Reading substitutions in a minibinder against a DUF3016 protein

The target is a DUF3016 domain-containing protein from Methylococcaceae.

Target sequence, possibly a single domain of the protein: MLVMAQAACADISIRFENVEHYTDLALSGAATPRVQADLLQQFEAHFRKLAGQYLPAGDSLDLAVEDIDMAGAFEPWQTPNATNTRFIRDLYYPRIKLNYRWYGPDGQIKAEKQEQISDLNYLMLQDSARYPNNDPLRYEKAMLDRWFADSFGKR

Starting binder sequence: PRPGETNDQYLRRLHRELQRALRRRLSPEAEALSLIEPKDGSVSVIYRNRGEYRRIAVAELLQ

The predicted pose of the binder on its target:
């Protein structure tokens, strides 16, 4: 069997811990296991995209998401039919709590952090416009873009 | 936070103060983006300035 030499790629391990305790992970008022699994798959894909974009080849990232509070909230008191409507208001900013360990190619720890990320003025931040209005995670994706650029992209 | 101020009102006022401080210290185009609350240590703000993303402790920025 030939040993094929390939350029090392960044490796990322992503875990979503205690999903049943997440503050707000739902679509249109539905927080069923299938809806949540679909949303988490989108989060995972986005984390993997960002890891490929920002991490040096040969590095690895072990990341655990501890809580997700999606932008918006359900306001059933607004109308009789508002129970399934997610309202996007400046008071309902997105938050993500996570921890990670970042390794170089020889296994040295480059960073280890536990952080809560909040976009307080998320409606005024224009980079969310890179995602379609019907993207259920447009604000969370934009927030993670900035966090990755700061955390892994400087040098 | 101030008396009678909700946590959300406080955080929005903080964001405005951070944006003003960044623009005063760095450039008129500096923009405060995200707050970072670490498990240990001080709150930081992620900002964009001249197309670059950086982080600074809130206490350092406002001193």
């Amino acid at each position: 069997m030939l040993v094929m030499a390939q350029a090392a790629c960044a490796d990322i391990s992503i875990r979503f811990e205690n999903v049943e305790h997440y503050t707000d992970l739902a679509l249109s008022g539905a927080a069923t296991p299938r809806v949540q699994a679909d949303l988490l798959q989108q989060f995972e894909a986005h984390f993997r995209k960002l890891a490929g974009q920002y991490l040096p080849a040969g590095d690895s990232l072990d990341l655990a998401v501890e809580d997700i509070d999606m932008a918006g909230a359900f306001e059933p008191w607004q109308t009789p039919n508002a129970t399934n409507t997610r309202f996007i208001r400046d008071l309902y900013y997105p938050r993500i709590k996570l921890n990670y360990r970042w390794y170089g190619p020889d296994g040295q720890i480059k960073a280890e952090k536990q952080e809560q990320i909040s976009d307080l003025n998320y409606l005024m931040l224009q980079d969310s416009a890179r995602y379609p209005n019907n993207d259920p995670l447009r604000y969370e994706k934009a927030m993670l873009d900035r966090w990755f650029a700061d955390s892994f992209g400087k040098r | 936070p101030r008396p009678g101020e909700t946590n959300d009102q406080y955080l929005r006022r903080l964001h405005r103060e951070l944006q003003r401080a960044l623009r005063r210290r760095l450039s008129p185009e500096a923009e405060a983006l995200s707050l970072i609350e670490p498990k240990d240590g001080s709150v930081s703000v992620i900002y964009r300035n001249r197309g670059e993303y950086r982080r600074i402790a809130v206490a350092e920025l406002l001193q």

Every structure and every effect on binding described here is a presumably reasonable guess from a computer prediction, and none has been measured.

Compare the binder's S34I variant with the starting design, our first reference: which is predicted to bind the target more tightly? The reference, by a wide margin. S34, in the binder's first strand, hydrogen bonds to target D119. Isoleucine removes the hydroxyl and puts a branched hydrocarbon beside that carboxylate, probably a poor match. The candidate cannot be placed reliably on the target, so this reading rests on the old contact.

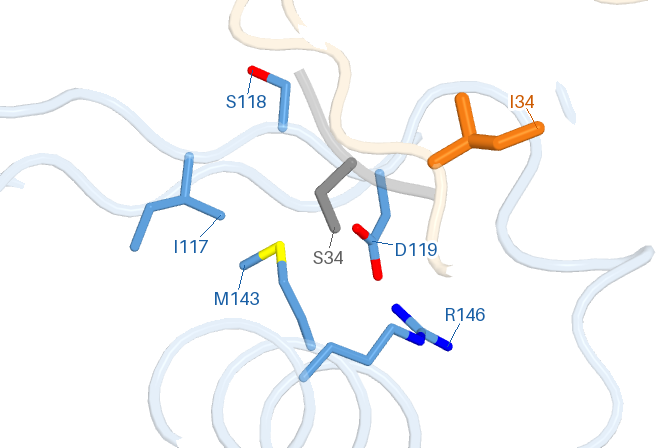
S34I is overlaid on the reference pose near target D119, M143 and R146, with the old side chain gray, the new one orange and target residues blue. Each close-up shows one of several predicted models, with close polar atoms joined by dashes; a bond that most other predictions lack is treated as absent in the text.

Would you expect E37M to push the binder's affinity up or down? Down, and steeply, in the prediction. Binder E37, also in the first strand, pairs its backbone with that of target Q116 and hydrogen bonds to the same residue through its side chain. Methionine keeps the backbone pairing but loses the side-chain bond, which suggests that pairing alone is not enough here.

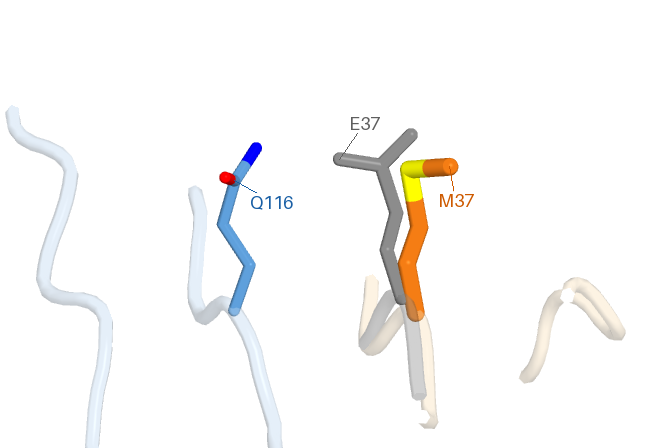
E37M is shown with target Q116.

Does L35Q weaken the modelled interaction between binder and target? Yes, it does. Both leucine and glutamine at this first-strand position form a backbone hydrogen bond with target S118 and rest against target L120, and the candidate even adds a hydrogen bond from binder H15 to target N121. The contacts do not explain the loss, though a polar amide may be a poorer neighbor for the nonpolar L120.

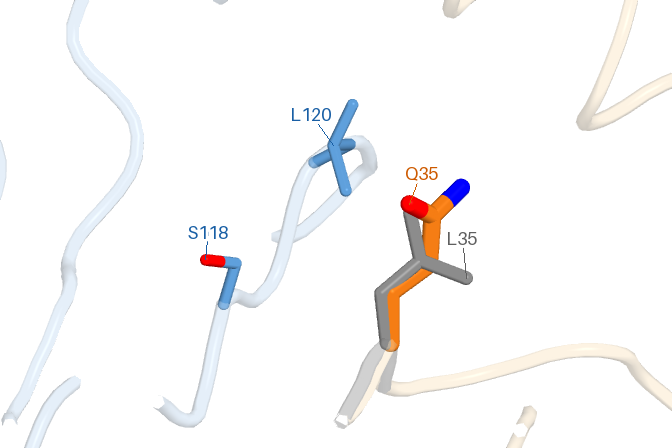
L35Q is shown with target S118 and L120.

Does I36S reduce the binder's predicted affinity for the target? Yes, it reduces it greatly. From the first strand, binder I36 lies against target E115 and I117. With serine, no dependable arrangement of the complex emerges. A small polar side chain presumably cannot cover this face of the target's strand as isoleucine does, and serine is also less inclined to form a strand.

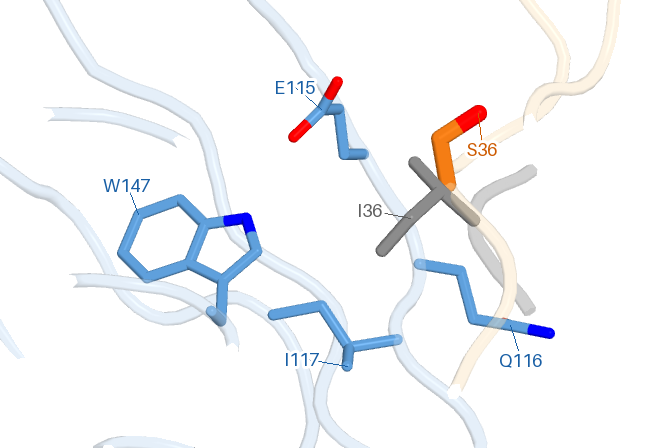
I36S is overlaid on the reference pose near target E115, I117 and W147.

Set the R55V candidate beside the reference: which should bind more tightly? The reference is predicted to, by far. R55, in the binder's third strand, forms salt bridges with target E115 and D150, lies against D150, and has a backbone hydrogen bond to D150 as well as a hydrogen bond to target S151. Valine has neither the charge nor the reach for this network, which seems to outweigh any relief from removing a positive charge near target K113. Where the candidate would sit is uncertain.

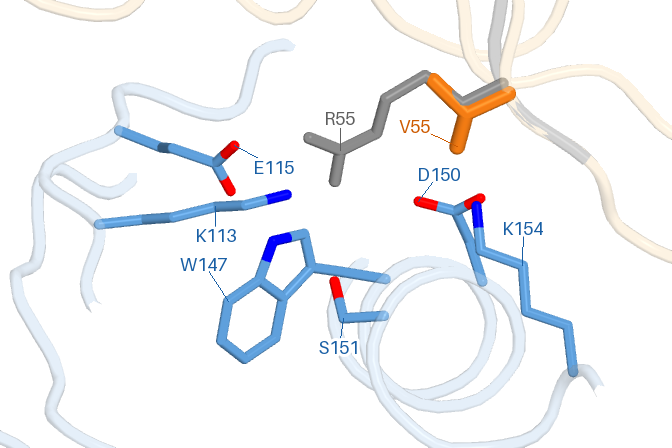
R55V is overlaid on the reference pose near target K113, E115, D150 and S151.

What is your view of R55M: does affinity move up or down? The computed affinity falls sharply. Methionine is long and flexible, closer to arginine in shape, yet this complex is also too uncertain to inspect. Taken with valine, it suggests that target E115 and D150 call for arginine's charged, hydrogen-bonding tip, and that length alone will not do.

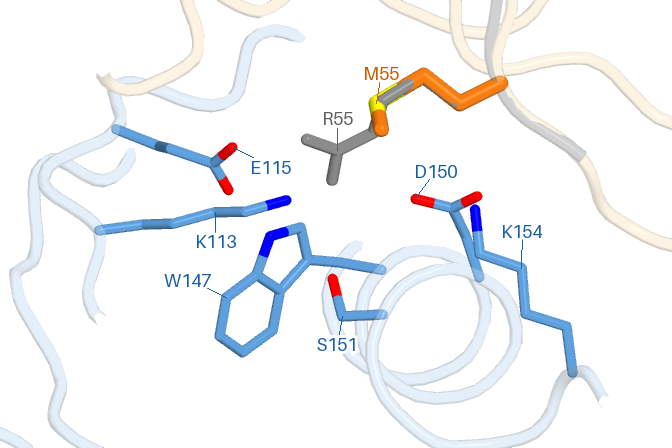
R55M is overlaid on the reference pose near target K113, E115, D150 and S151.

Does Y53I weaken the interaction? No, the predicted interaction tightens, and this candidate becomes the reference. In the binder's third strand, isoleucine touches the same target helix residues as tyrosine did: R146, A149 and D150. Elsewhere, binder R12 gains a hydrogen bond to the backbone of target D90. The smaller side chain may let the binder settle more comfortably, although the local contacts do not show why.

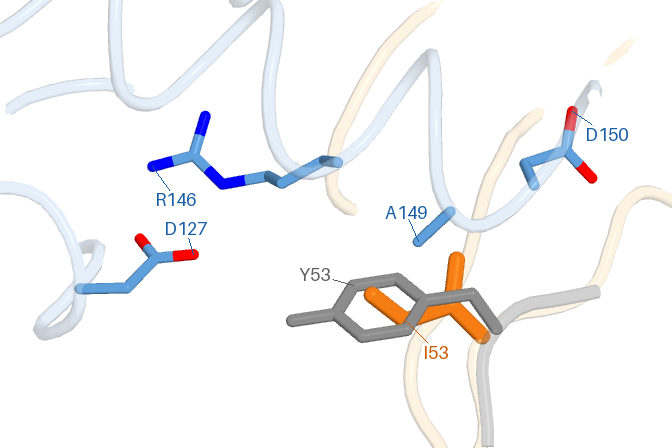
Y53I is shown with target R146, A149 and D150.

Does E37D lower the binder's expected affinity? Yes, by a great deal. Aspartate keeps the negative charge but is one methylene shorter, and the candidate finds no convincing position on the target. Since methionine also fares badly here, the hydrogen bond to target Q116 probably needs both a polar end and glutamate's reach.

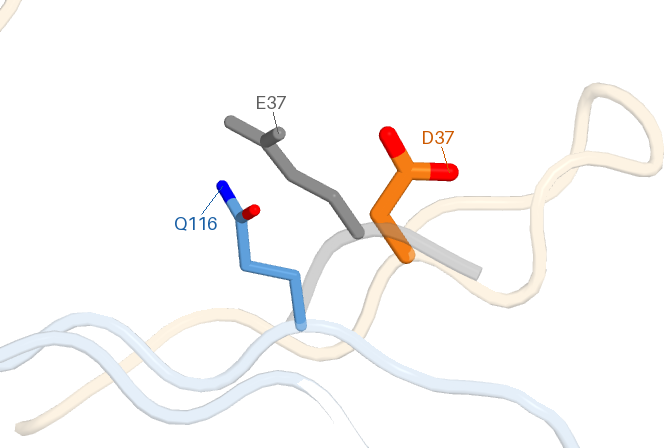
E37D is overlaid on the reference pose near target Q116.

Between the R54W candidate and the reference, which is modelled as the tighter binder? The reference, and the gap is large. Binder R54, in the third strand, lies against target R155, so removing one of these neighboring positive charges might look helpful. With tryptophan, however, the binder's placement becomes doubtful. The bulky ring may not fit, but there are no trustworthy new contacts to confirm that.

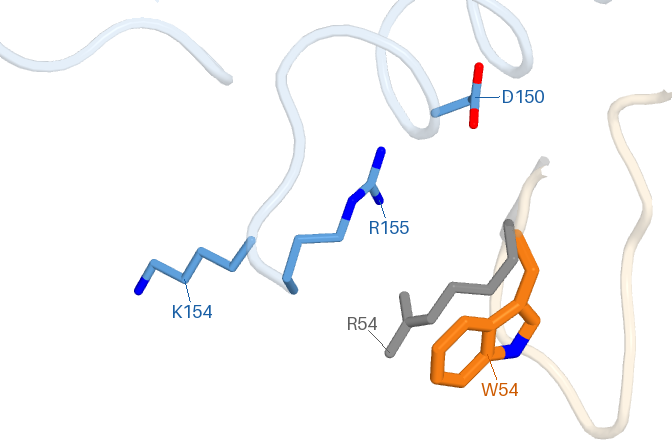
R54W is overlaid on the reference pose near target D150, K154 and R155.

Which way do you think I53R pushes affinity? Far down, according to the prediction. Binder I53 sits against target R146, A149 and D150, whereas the arginine candidate has no clear docking position. Arginine could in principle pair with D150, but it also brings a long, positively charged side chain toward R146, and repulsion or crowding there is a plausible cause.

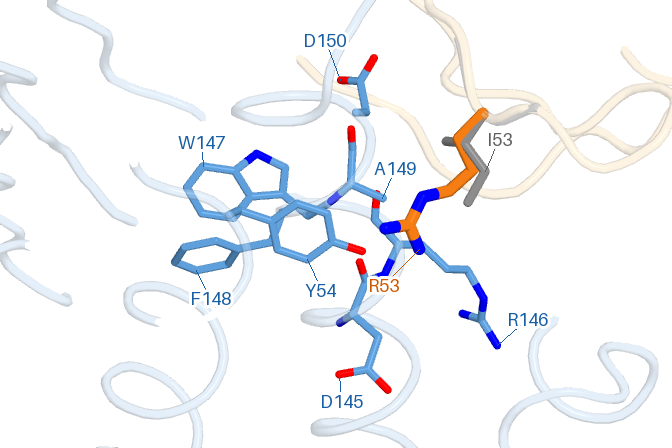
I53R is overlaid on the reference pose near target R146, A149 and D150.

Does L35Q weaken the interaction now that the reference carries I53? Yes, predicted binding weakens here too. Glutamine retains the contacts with target S118 and L120. Binder D8 gains contact with target L91 and binder H15 bonds to target N121, while binder E37 loses its side-chain bond to target Q116. The same outcome in both backgrounds points to a preference for a nonpolar side chain beside L120.

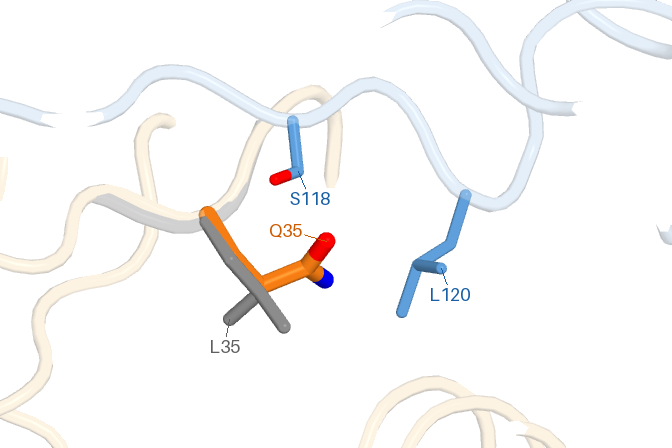
L35Q, in the I53 background, is shown with target S118 and L120.

Does I53H reduce the binder's affinity? No, it raises the predicted affinity, and H53 is carried into the reference. Histidine only grazes target R146, giving up isoleucine's packing on the helix. Meanwhile binder S34 gains a hydrogen bond to R146, and binder I46, in the second strand, comes to rest against it. Lost are the contacts of binder L11 with target L120 and binder I46 with target W147, along with the backbone bond from binder R55 to target D150. Perhaps a light touch at position 53 leaves R146 free to meet better partners.

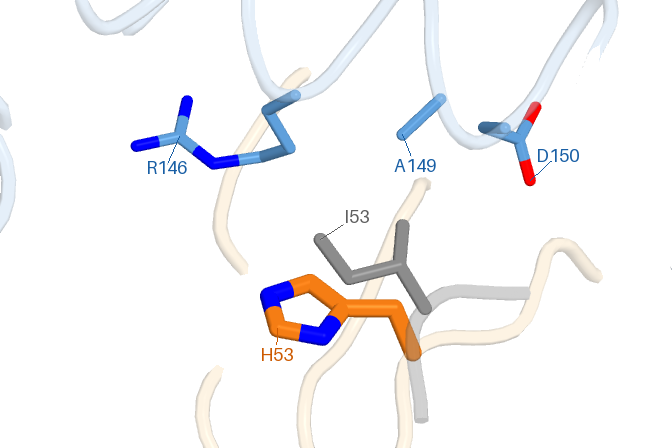
I53H is shown with target R146, A149 and D150.

Compare S34L with the reference: which holds the target more tightly in the prediction? The reference does, by a long way. Binder S34 now hydrogen bonds to both D119 and R146 of the target, and leucine's side chain can bond to neither. As with isoleucine, the complex is left unresolved, consistent with a site suited to a small polar residue.

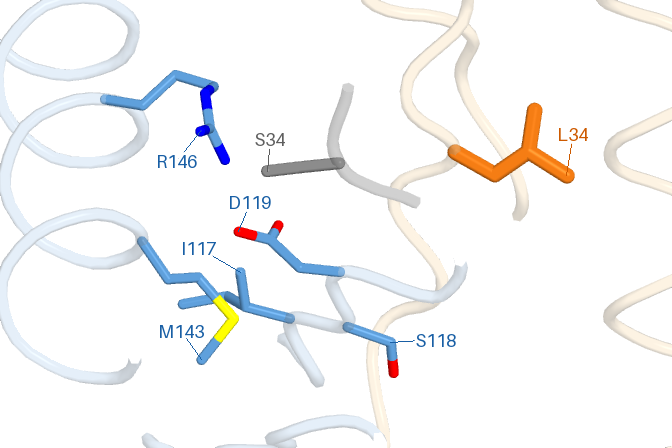
S34L is overlaid on the reference pose near target D119, M143 and R146.

In your opinion, does P38Y send affinity up or down? Up, as computed, so Y38 joins H53 in the reference. Proline in the binder's first strand merely brushes target Q114 and E115, whereas tyrosine lies against E115. In the binder's helix, L11 regains target L120 and R12 gains contact with target Y93. Binder R55 is no longer close to target K113, although binder K39 loses its backbone pairing with Q114. The ring's added surface and these wider adjustments may both contribute.

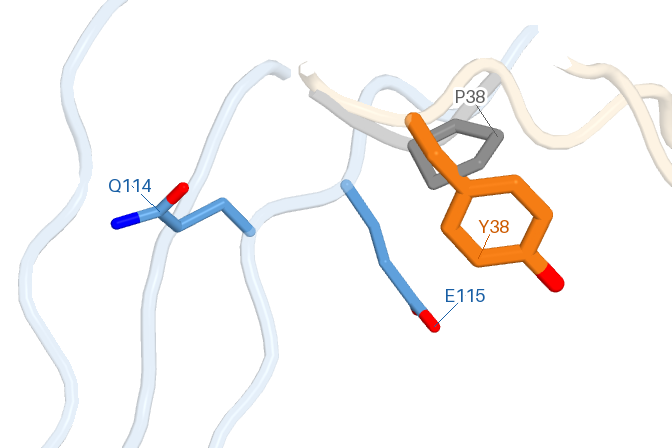
P38Y is shown with target Q114 and E115.

Does L33Y loosen the binder's modelled hold on the target? Yes, severely. Tyrosine in this first-strand position still meets target L125 and R146, as leucine does, but binder S34 and I46 both lose their contacts with R146. Binder D8 also trades packing against target Y93 for a salt bridge with target R95. The larger ring seems to disturb the arrangement around R146, at a cost the new salt bridge does not repay.

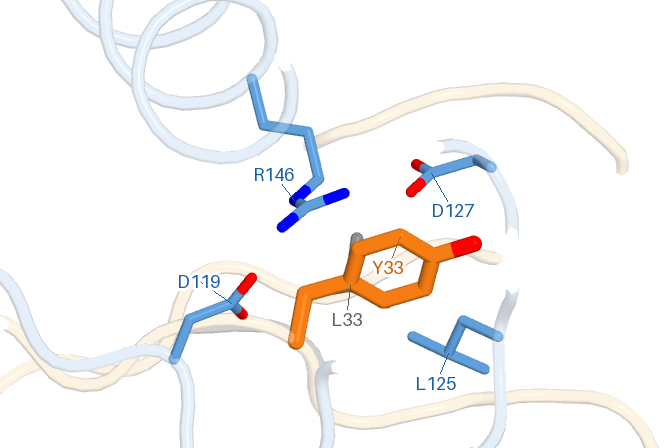
L33Y is shown with target D119, L125, D127 and R146.

Does K39E reduce predicted affinity? No, it leaves it about as it is, and the reference keeps K39. This binder loop residue leans on target Q114 whether it is lysine or glutamate. Tolerance of a charge reversal suggests that the contact depends little on the end of the side chain.

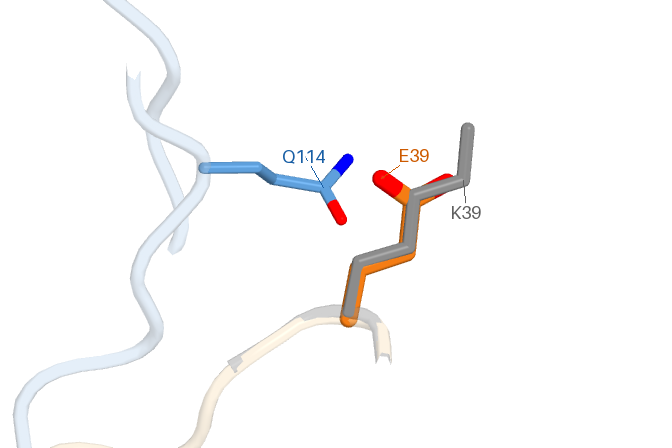
K39E is shown with target Q114.

Weigh H53Y against the reference: which is expected to bind more tightly? The reference is, so H53 stays. Tyrosine restores packing against target R146, A149 and D150, and binder R55 recovers its backbone bond to D150. However, binder S34 and I46 lose their hold on R146. This supports the idea that their contacts with R146 are worth more than direct packing from position 53.

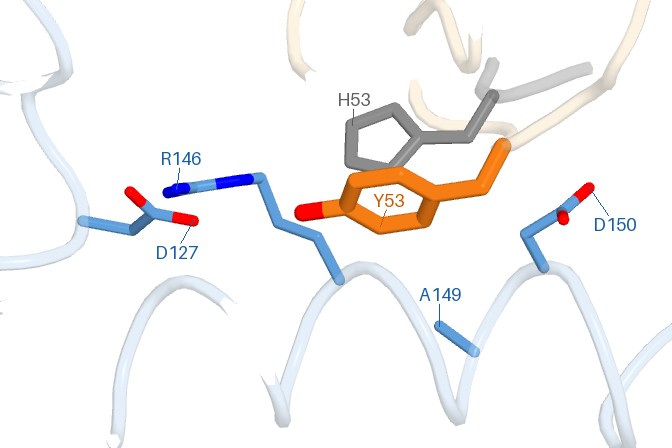
H53Y is shown with target R146, A149 and D150.

The best design of the series carries P38Y and Y53H relative to the start. It is predicted to bind far better than the starting design, and its interface is modelled with confidence.

Its sequence is: PRPGETNDQYLRRLHRELQRALRRRLSPEAEALSLIEYKDGSVSVIYRNRGEHRRIAVAELLQ

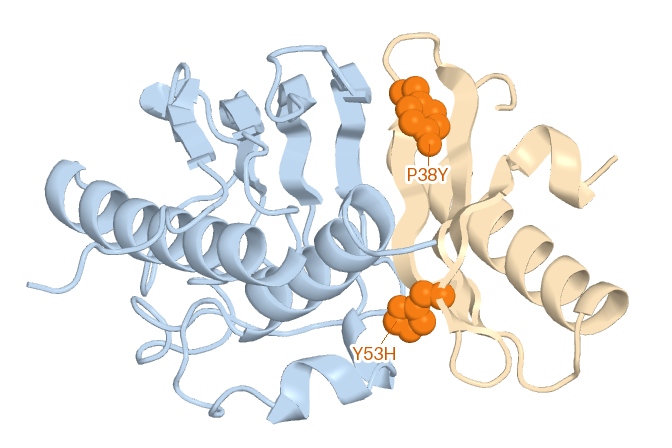
The whole final complex has the target in pale blue and the binder in pale orange, with the P38Y and Y53H side chains as orange spheres.

For this target, the predictions favor a binder strand that pairs with the target's backbone at Q116 and S118. Along that binder strand they prefer leucine at 33 beside target L125 and R146, a small hydrogen-bonding serine at 34 for D119 and R146, and nonpolar side chains at 35 for L120 and at 36 for E115 and I117. They also favor glutamate at 37 to reach target Q116, and tyrosine over proline at 38 against E115.

On the binder's third strand, they favor arginine at 55 for target E115, D150 and S151, and histidine at 53, ahead of isoleucine and then tyrosine. In the best design, the binder's helix also meets target loop residues D90, L91, Y93, L120 and N121, binder I46 lies against the target helix, and binder R48 and E52 form salt bridges with target D127 and R155 respectively, though no substitution tests these binder positions.

Binder position 39 appears to accept either charge. The predictions argue against hydrophobic replacements at 34, 37 and 55, polar ones at 35 and 36, a shorter acid at 37, arginine at 53, and large aromatic rings at 33 and 54.